# Fitting a helical minibinder to a phage connector protein

How can two helices bind a surface that mixes small nonpolar side chains, hydroxyl groups and carboxylates? Covering nonpolar atoms releases water, but burying polar ones is costly unless they find new partners. This was the problem posed by a site of strands and loops on the phage gp6-like head-tail connector protein from Alphaproteobacteria.

Target sequence: MTATTIRQDENLPEAYPDAPDTLTAAAAALDPDFIWQRIESYIAHRWTARAVGWKVEGSGEWEPPLTPATIVSTMYWRGDDWDEATLSPGPFGGLILPGCGPYSIVATVGDTENDPPAAVLEAFRRLAEYMAAKAGKPGARSERIQAGSISLSHTRDEAWMARAIQNSGAADLLRPYRRVQWAS

Starting binder, 70 residues: HREDFEAMEQKVRRFFRSMARTYRNARELSGGAPRVDRRFRAYYERQLPRFQERYRRFLRRMRRKMEEAQ

The two are predicted to dock like this:
């Protein structure tokens, strides 16, 4: 079985990057942490530090799903408990898993050496301005009320957010930070 | 300029607070593994001289600005 991530536990970071200073007042009034969280759900790269845990099954080279990652703990399930494992680095920057596991892998994730690139900050700006424009329109509140129950409103909010990152034009700027699929 | 100095101090303080919290959370995710603490100490020891060098460069820059203002 090829090495496969079964579970990801990503903690919140202490802070997100600063918002760009080019926002309109309406966009600047939005919670910048929420906008960063939306961007982070779309990409594999992180710019501020957080802890992440993974459960992995299978063998071969496993690459962390989030980048950049520094592995700080690796454990192997020995049927009744987790034992420390020493795992060799692989040629693609991952870890070589000699047996099928399961493994428990913990890392620190976040590019603390670099600020977000200009393209990512522009993606933030586009998304923030799009969300501010939609939030301020007559009917944004009415649309949520019209949608009915909390359950229906929640579903529309999720669909709206997926459309927002596409419709704002942020998605195109963020494409380089998504994982590349080599075998489809 | 005092405001630039305070801003630099805040950035350094925020960074180390963020890393300390990150490693604390990583220890929890690992089930309390003491190795995580050793990894944090090693990371901190690698970062400290880099921050000291950055800080010295910042101080030299501030000294030059004050001399130019005279």
């Amino acid at each position: 079985m090829t090495a496969t991530t079964i579970r990801q536990d990503e903690n919140l970071p202490e802070a997100y990057p600063d918002a760009p200073d080019t926002l309109t007042a309406a966009a600047a009034a939005l919670d910048p942490d929420f906008i960063w969280q939306r961007i982070e759900s779309y990409i594999a790269h992180r710019w501020t530090a957080r802890a992440v845990g993974w459960k992995v099954e299978g063998s071969g080279e496993w690459e962390p799903p989030l980048t950049p990652a520094t592995i700080v703990s690796t454990m192997y399930w020995r049927g009744d408990d987790w034992d420390e494992a020493t795992l060799s680095p692989g040629p693609f920057g991952g870890l070589i898993l000699p047996g099928c596991g399961p493994y428990s892998i913990v890392a620190t994730v976040g590019d603390t050496e670099n600020d977000p690139p200009a393209a990512v900050l522009e993606a933030f700006r586009r998304l923030a301005e799009y969300m501010a424009a939609k939030a301020g329109k007559p009917g944004a509140r009415s649309e949520r009320i019209q949608a009915g129950s909390i359950s229906l409103s929640h579903t529309r909010d999720e669909a709206w957010m997926a459309r927002a990152i596409q419709n704002s034009g942020a998605a195109d700027l963020l494409r380089p930070y998504r994982r590349v699929q080599w075998a489809s | 300029h005092r405001e630039d100095f305070e801003a630099m101090e805040q950035k350094v303080r925020r960074f180390f607070r963020s890393m300390a919290r990150t490693y604390r959370n990583a220890r929890e995710l690992s089930g309390g593994a003491p190795r995580v603490d050793r990894r944090f100490r090693a990371y901190y020891e690698r970062q400290l001289p880099r921050f000291q060098e950055r800080y010295r460069r910042f101080l030299r820059r501030m000294r030059r600005k004050m001399e130019e203002a005279q």

All structures and binding outcomes here were computed, with no experimental measurements behind them. Each candidate introduced replacements into the incumbent, the best binder so far, and was compared with it.

## 1. F15L+A26E+Y43I

In the starting binder, F15 rested against target T112, which Y43 only grazed, while A26 lay at the edge of contact with target A51, V72 and V106. The modelled interface deteriorated sharply, and no reliable binding arrangement emerged. A carboxylate facing those nonpolar residues was a plausible cause, although both aromatic rings were removed at the same time.

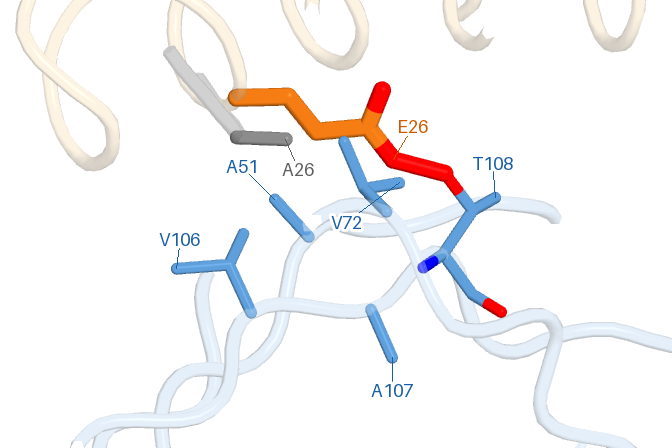
A26E near target A51, V72 and V106, with the old side chain gray, the new one orange and target residues blue. In every panel, a dashed line is a polar contact in that particular model; the description keeps to bonds found in a majority of the models.

## 2. F15S+V36F+R39W

Binder F15 touched target T112, and both V36 and R39 leaned on target V72. Computed binding went down steeply, leaving the binder's placement uncertain. Two large rings may have crowded the valine, but the loss of F15 could also have contributed.

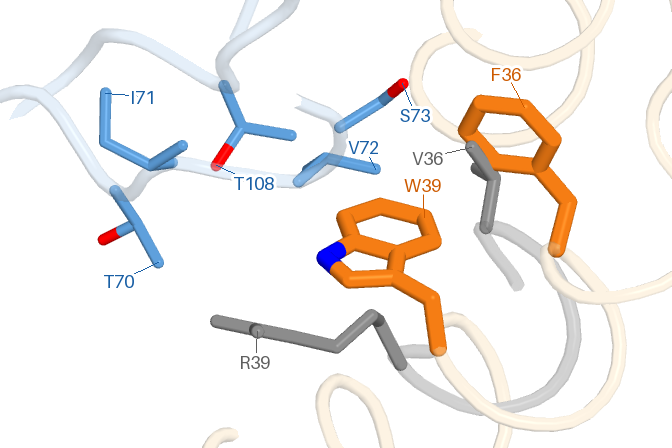
R39W and V36F beside target T70, V72 and S73.

## 3. F15L+R17I+L29M

Besides the F15 contact with target T112, this candidate altered R17, beside target E14, and L29, which covered target A51, V52 and V106. The combination was predicted to be deleterious. M29 kept the leucine's partners and reached target D9, but L15 and I17 made no lasting contact. Binder N25 and V36 also lost their partners, suggesting a generally looser fit.

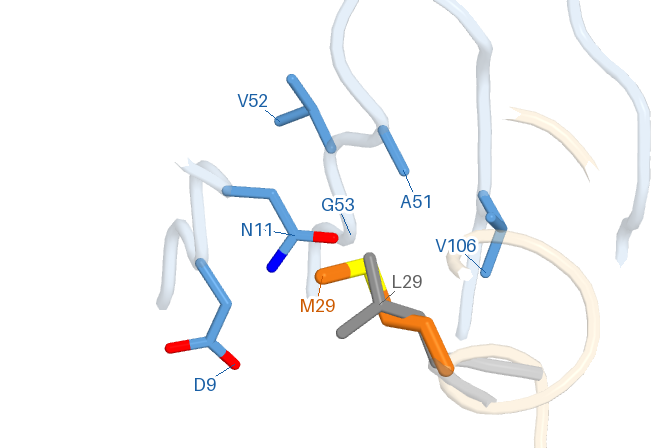
L29M among target D9, A51, V52 and V106.

## 4. N25D

The binder's N25 lay against target N11. Replacing it was predicted to be neutral, and the starting design remained the incumbent. D25 kept the contact, probably because aspartate has nearly the same shape as asparagine.

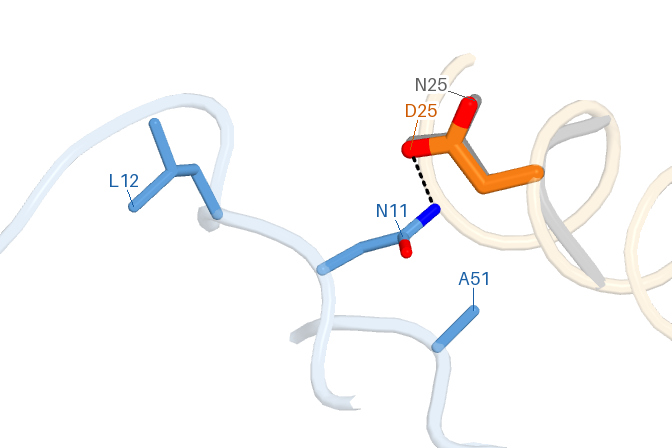
N25D next to target N11, L12 and A51.

## 5. L29D

Binder L29 sat on the nonpolar patch formed by target A51, V52 and V106. This single replacement was predicted to destabilize the complex severely, and no dependable docked structure was obtained. Aspartate would cover less of the patch and bring a charge that is costly to strip of water, possibly also repelling the nearby target D9.

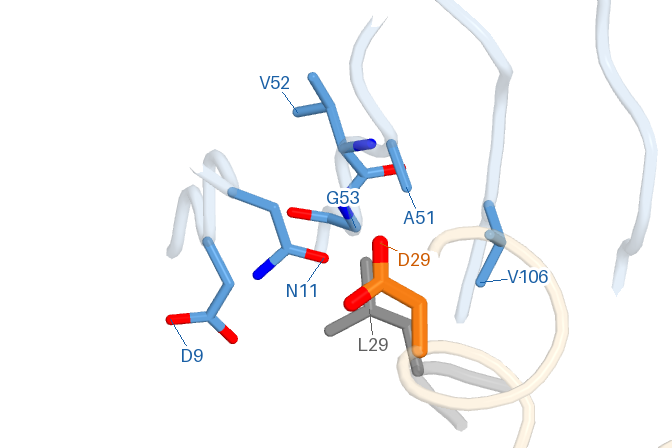
L29D laid onto the earlier design's pose, near target D9, A51, V52 and V106.

## 6. R54Y

R54, on the binder's second helix, had no persistent partner on the target. Computed binding stayed about level, and the replacement was not kept. Y54 found no partner either, so the position apparently contributed little in this design.

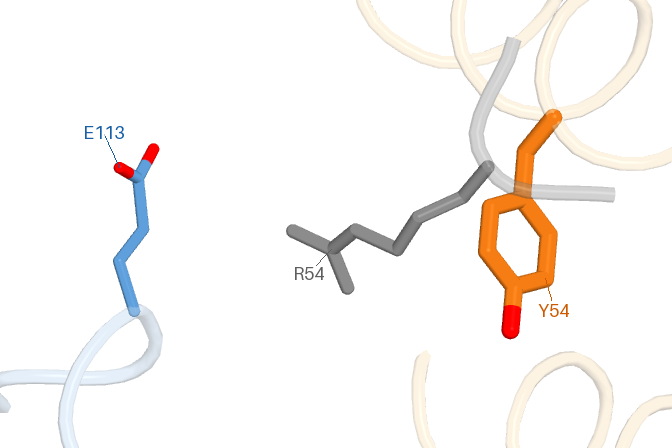
R54Y and target E113.

## 7. S18M

The small S18 of the first helix touched target E14. With methionine there, the modelled interface improved, and this candidate became the incumbent. M18 still met E14, while binder R35 gained a hydrogen bond to the backbone of target A85 and N25 slipped away from target N11. The longer, flexible side chain probably covered more surface, including the nonpolar stem of the glutamate.

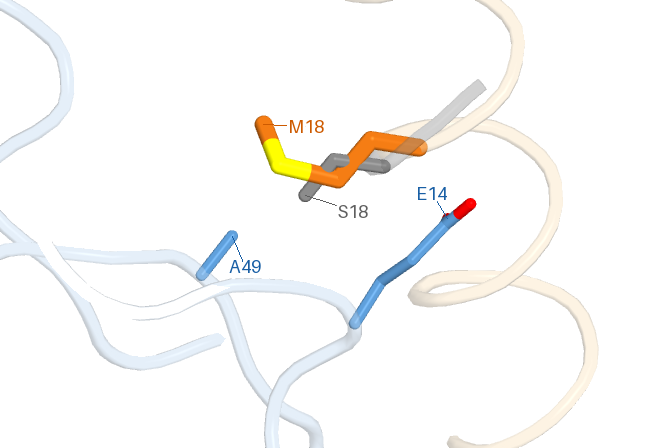
S18M alongside target E14 and A49.

## 8. N25D+R39N+F51M

In the new incumbent, N25 only brushed target N11 and A51, R39 lay on target V72, and F51 made no sustained contact with the target. Computed binding went up, and all three replacements were carried forward with S18M.

N39 stayed against V72 and hydrogen-bonded to its backbone, D25 settled on N11, and M51 remained unengaged. Binder R14 gained contact with target A15 and a salt bridge to D18, and R17 met target E14, while binder F15 lost target T112 and binder M19 and T22 lost target A49. A short amide suits the exposed backbone of a strand, making R39N an attractive explanation, but it was never tested alone.

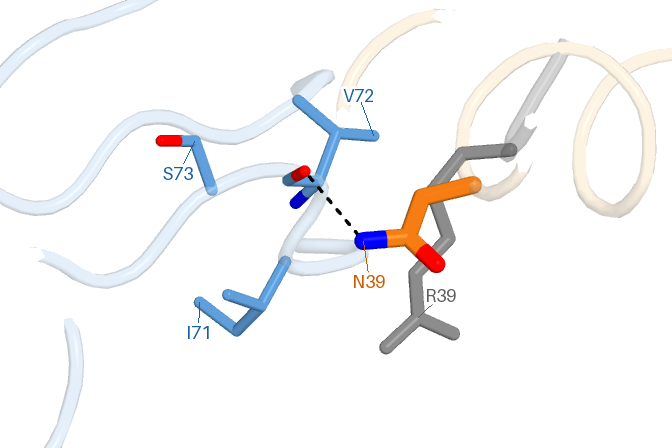
R39N beside target I71, V72 and S73.

## 9. R14Y+M19W+P34R

Binder R14 touched target A15 and paired with D18, M19 skimmed target A49, and the loop residue P34 rested on target E84. The modelled interface deteriorated greatly. Y14 contacted target E14 and A15 but could not replace the salt bridge, W19 found no stable partner, and R34 scarcely reached E84. New contacts elsewhere, including V36 and F40 with target V72, evidently did not compensate. The lost charge pair and a less rigid loop were both possible causes.

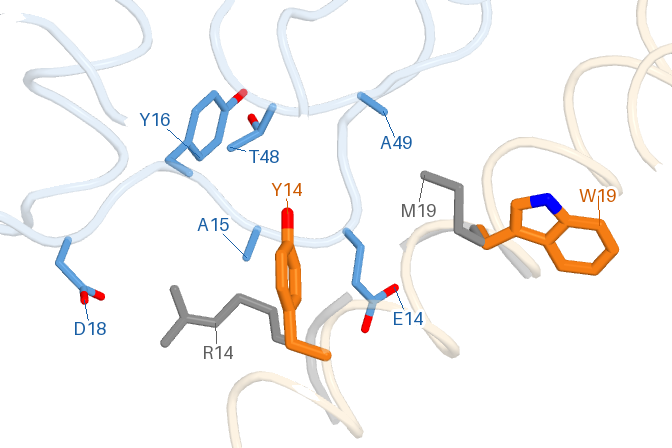
R14Y and M19W near target E14, A15, D18 and A49.

## 10. R17I+A26P+L29Y

On the first helix, R17 formed a salt bridge with target E14, A26 hovered near target A51, V72 and V106, and L29 occupied the nonpolar patch. Together the replacements were predicted to be strongly deleterious, and the complex could not be modelled with confidence. Proline lacks the amide hydrogen that a helix needs, isoleucine cannot pair with glutamate, and tyrosine may have been too bulky. Their effects could not be separated.

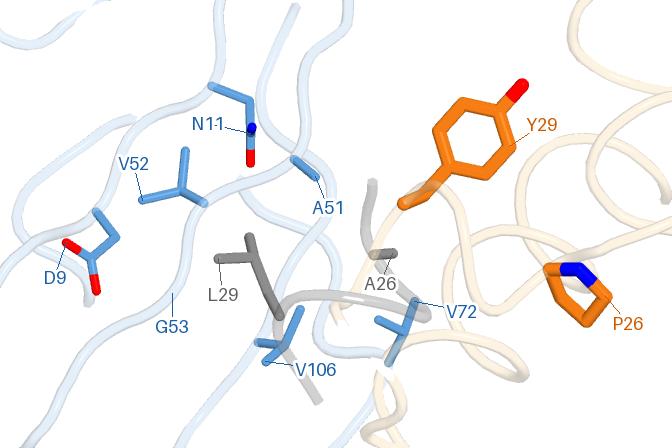
L29Y and A26P laid onto the earlier design's pose, near target A51, V52, V72 and V106.

## 11. R17H+M18E+Y43R

Binder R17 paired with target E14, M18 by now spanned target E14, T48 and A49, and Y43 lay across target T70 and T108. Computed binding went down. H17 touched E14 without a salt bridge, E18 hydrogen-bonded to the A49 backbone but left T48, and R43 traded the ring's packing for a hydrogen bond to T108. Binder Q47 also lost its bond to target T112. The new polar contacts apparently did not repay these losses, and E18 brought a like charge close to E14.

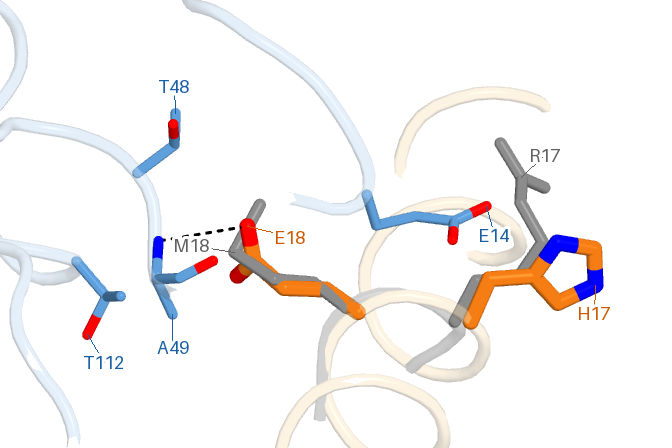
M18E and R17H near target E14, T48 and A49.

## 12. M18E+P34T+Y43A

Here the binder's M18 started against target E14, T48 and A49, P34 against target E84, and Y43 against target T70 and T108. A large destabilization of the complex was predicted. E18 retained only E14, T34 hardly met E84, and A43 lost touch with the target. The drop exceeded that of the previous candidate, which shared M18E. This was consistent with a need for bulk at position 43, although the other replacements differed too.

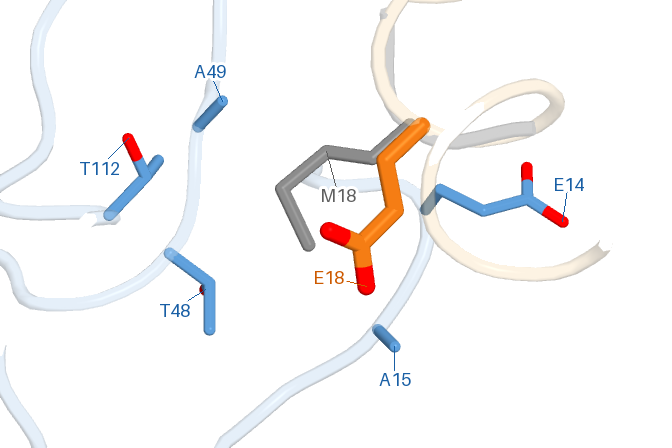
M18E near target E14, A15, T48 and A49.

## 13. K11L+D25E+Q47N

Binder K11 made glancing contact with target D18, D25 touched target N11, and Q47 hydrogen-bonded to target T112. The modelled interface deteriorated. E25 and N47 preserved their predecessors' contacts, whereas L11 had none and binder M18 drew away from target T48. Removing a positive charge near D18 may have mattered, but the contacts offered no clear explanation.

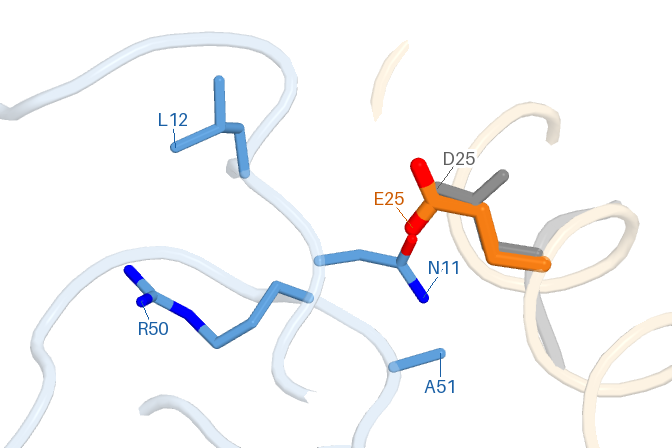
D25E beside target N11, L12, R50 and A51.

## 14. R35S

Binder R35 engaged target E84 through packing, a salt bridge and a backbone hydrogen bond, and also bonded to target T86. Serine was predicted to be neutral, so the incumbent stood. S35 kept the backbone bond and formed its own hydrogen bond to E84. That may have sufficed because exposed salt bridges often yield little in competition with water.

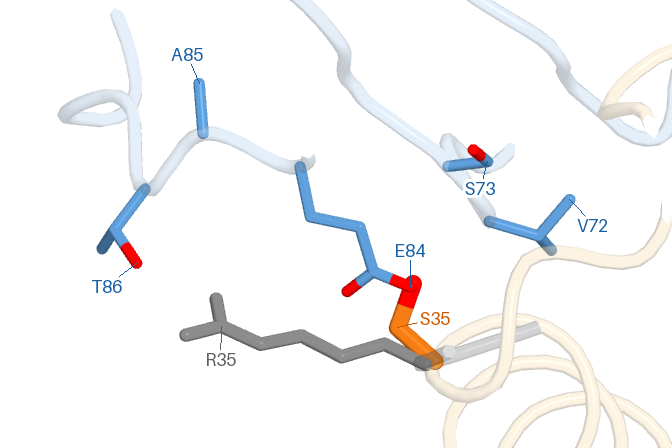
R35S near target E84, A85 and T86.

## 15. L29A+A33M+R50E

In the binder, L29 covered target A51, V52 and V106, A33 touched target M75, and R50 formed a salt bridge with target E113. Computed binding fell a long way. A29 reached only V106, M33 stayed on M75, and E50 confronted E113 with a like charge. Binder T22 also lost target A51. Both the uncovered patch and the repulsion probably contributed.

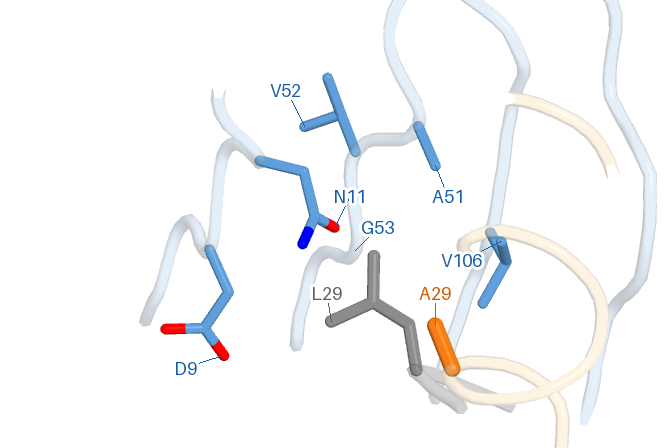
L29A facing target A51, V52 and V106.

## What the predictions favor

The best design overall was candidate 8, carrying S18M+N25D+R39N+F51M. Its interface was modelled with confidence, and its predicted binding exceeded that of the starting design.

Final binder: HREDFEAMEQKVRRFFRMMARTYRDARELSGGAPRVDRNFRAYYERQLPRMQERYRRFLRRMRRKMEEAQ

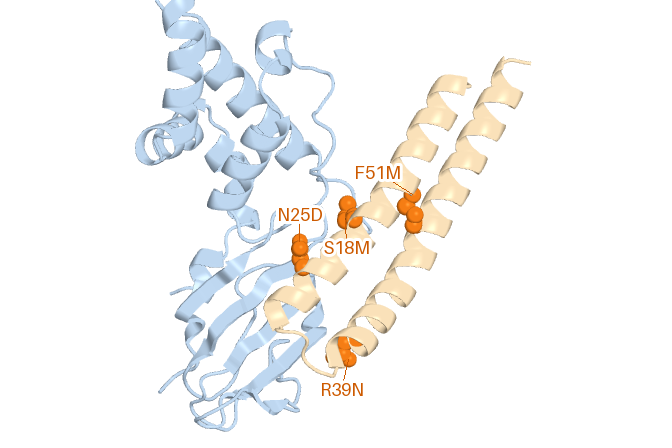
The final complex, with the target pale blue, the binder pale orange and side chains that differ from the start as orange spheres.

The predictions favored a medium-sized nonpolar side chain at binder position 29, with leucine covering target A51, V52 and V106, and methionine at position 18, against target E14, T48 and A49. These positions had the most direct evidence, from single replacements.

Combined replacements gave weaker support to tyrosine at binder position 43, over target T70 and T108, asparagine at 39, bonded to the target V72 backbone, and proline at 34. They also favored arginines at 14, 17 and 50, opposite target D18, E14 and E113. Binder R21 with target E14, and T22 with target R50, A51 and T108, contributed contacts but were never varied. Position 35 accepted serine, and 54 tolerated tyrosine in the starting design, although R54 paired with target D115 in the final model.

The predictions argued most clearly against a carboxylate on the nonpolar patch. More tentatively, they disfavored acidic residues facing the target's glutamates, large rings crowding its V72, proline within the first helix, and alanine in place of the binder's L29 or Y43.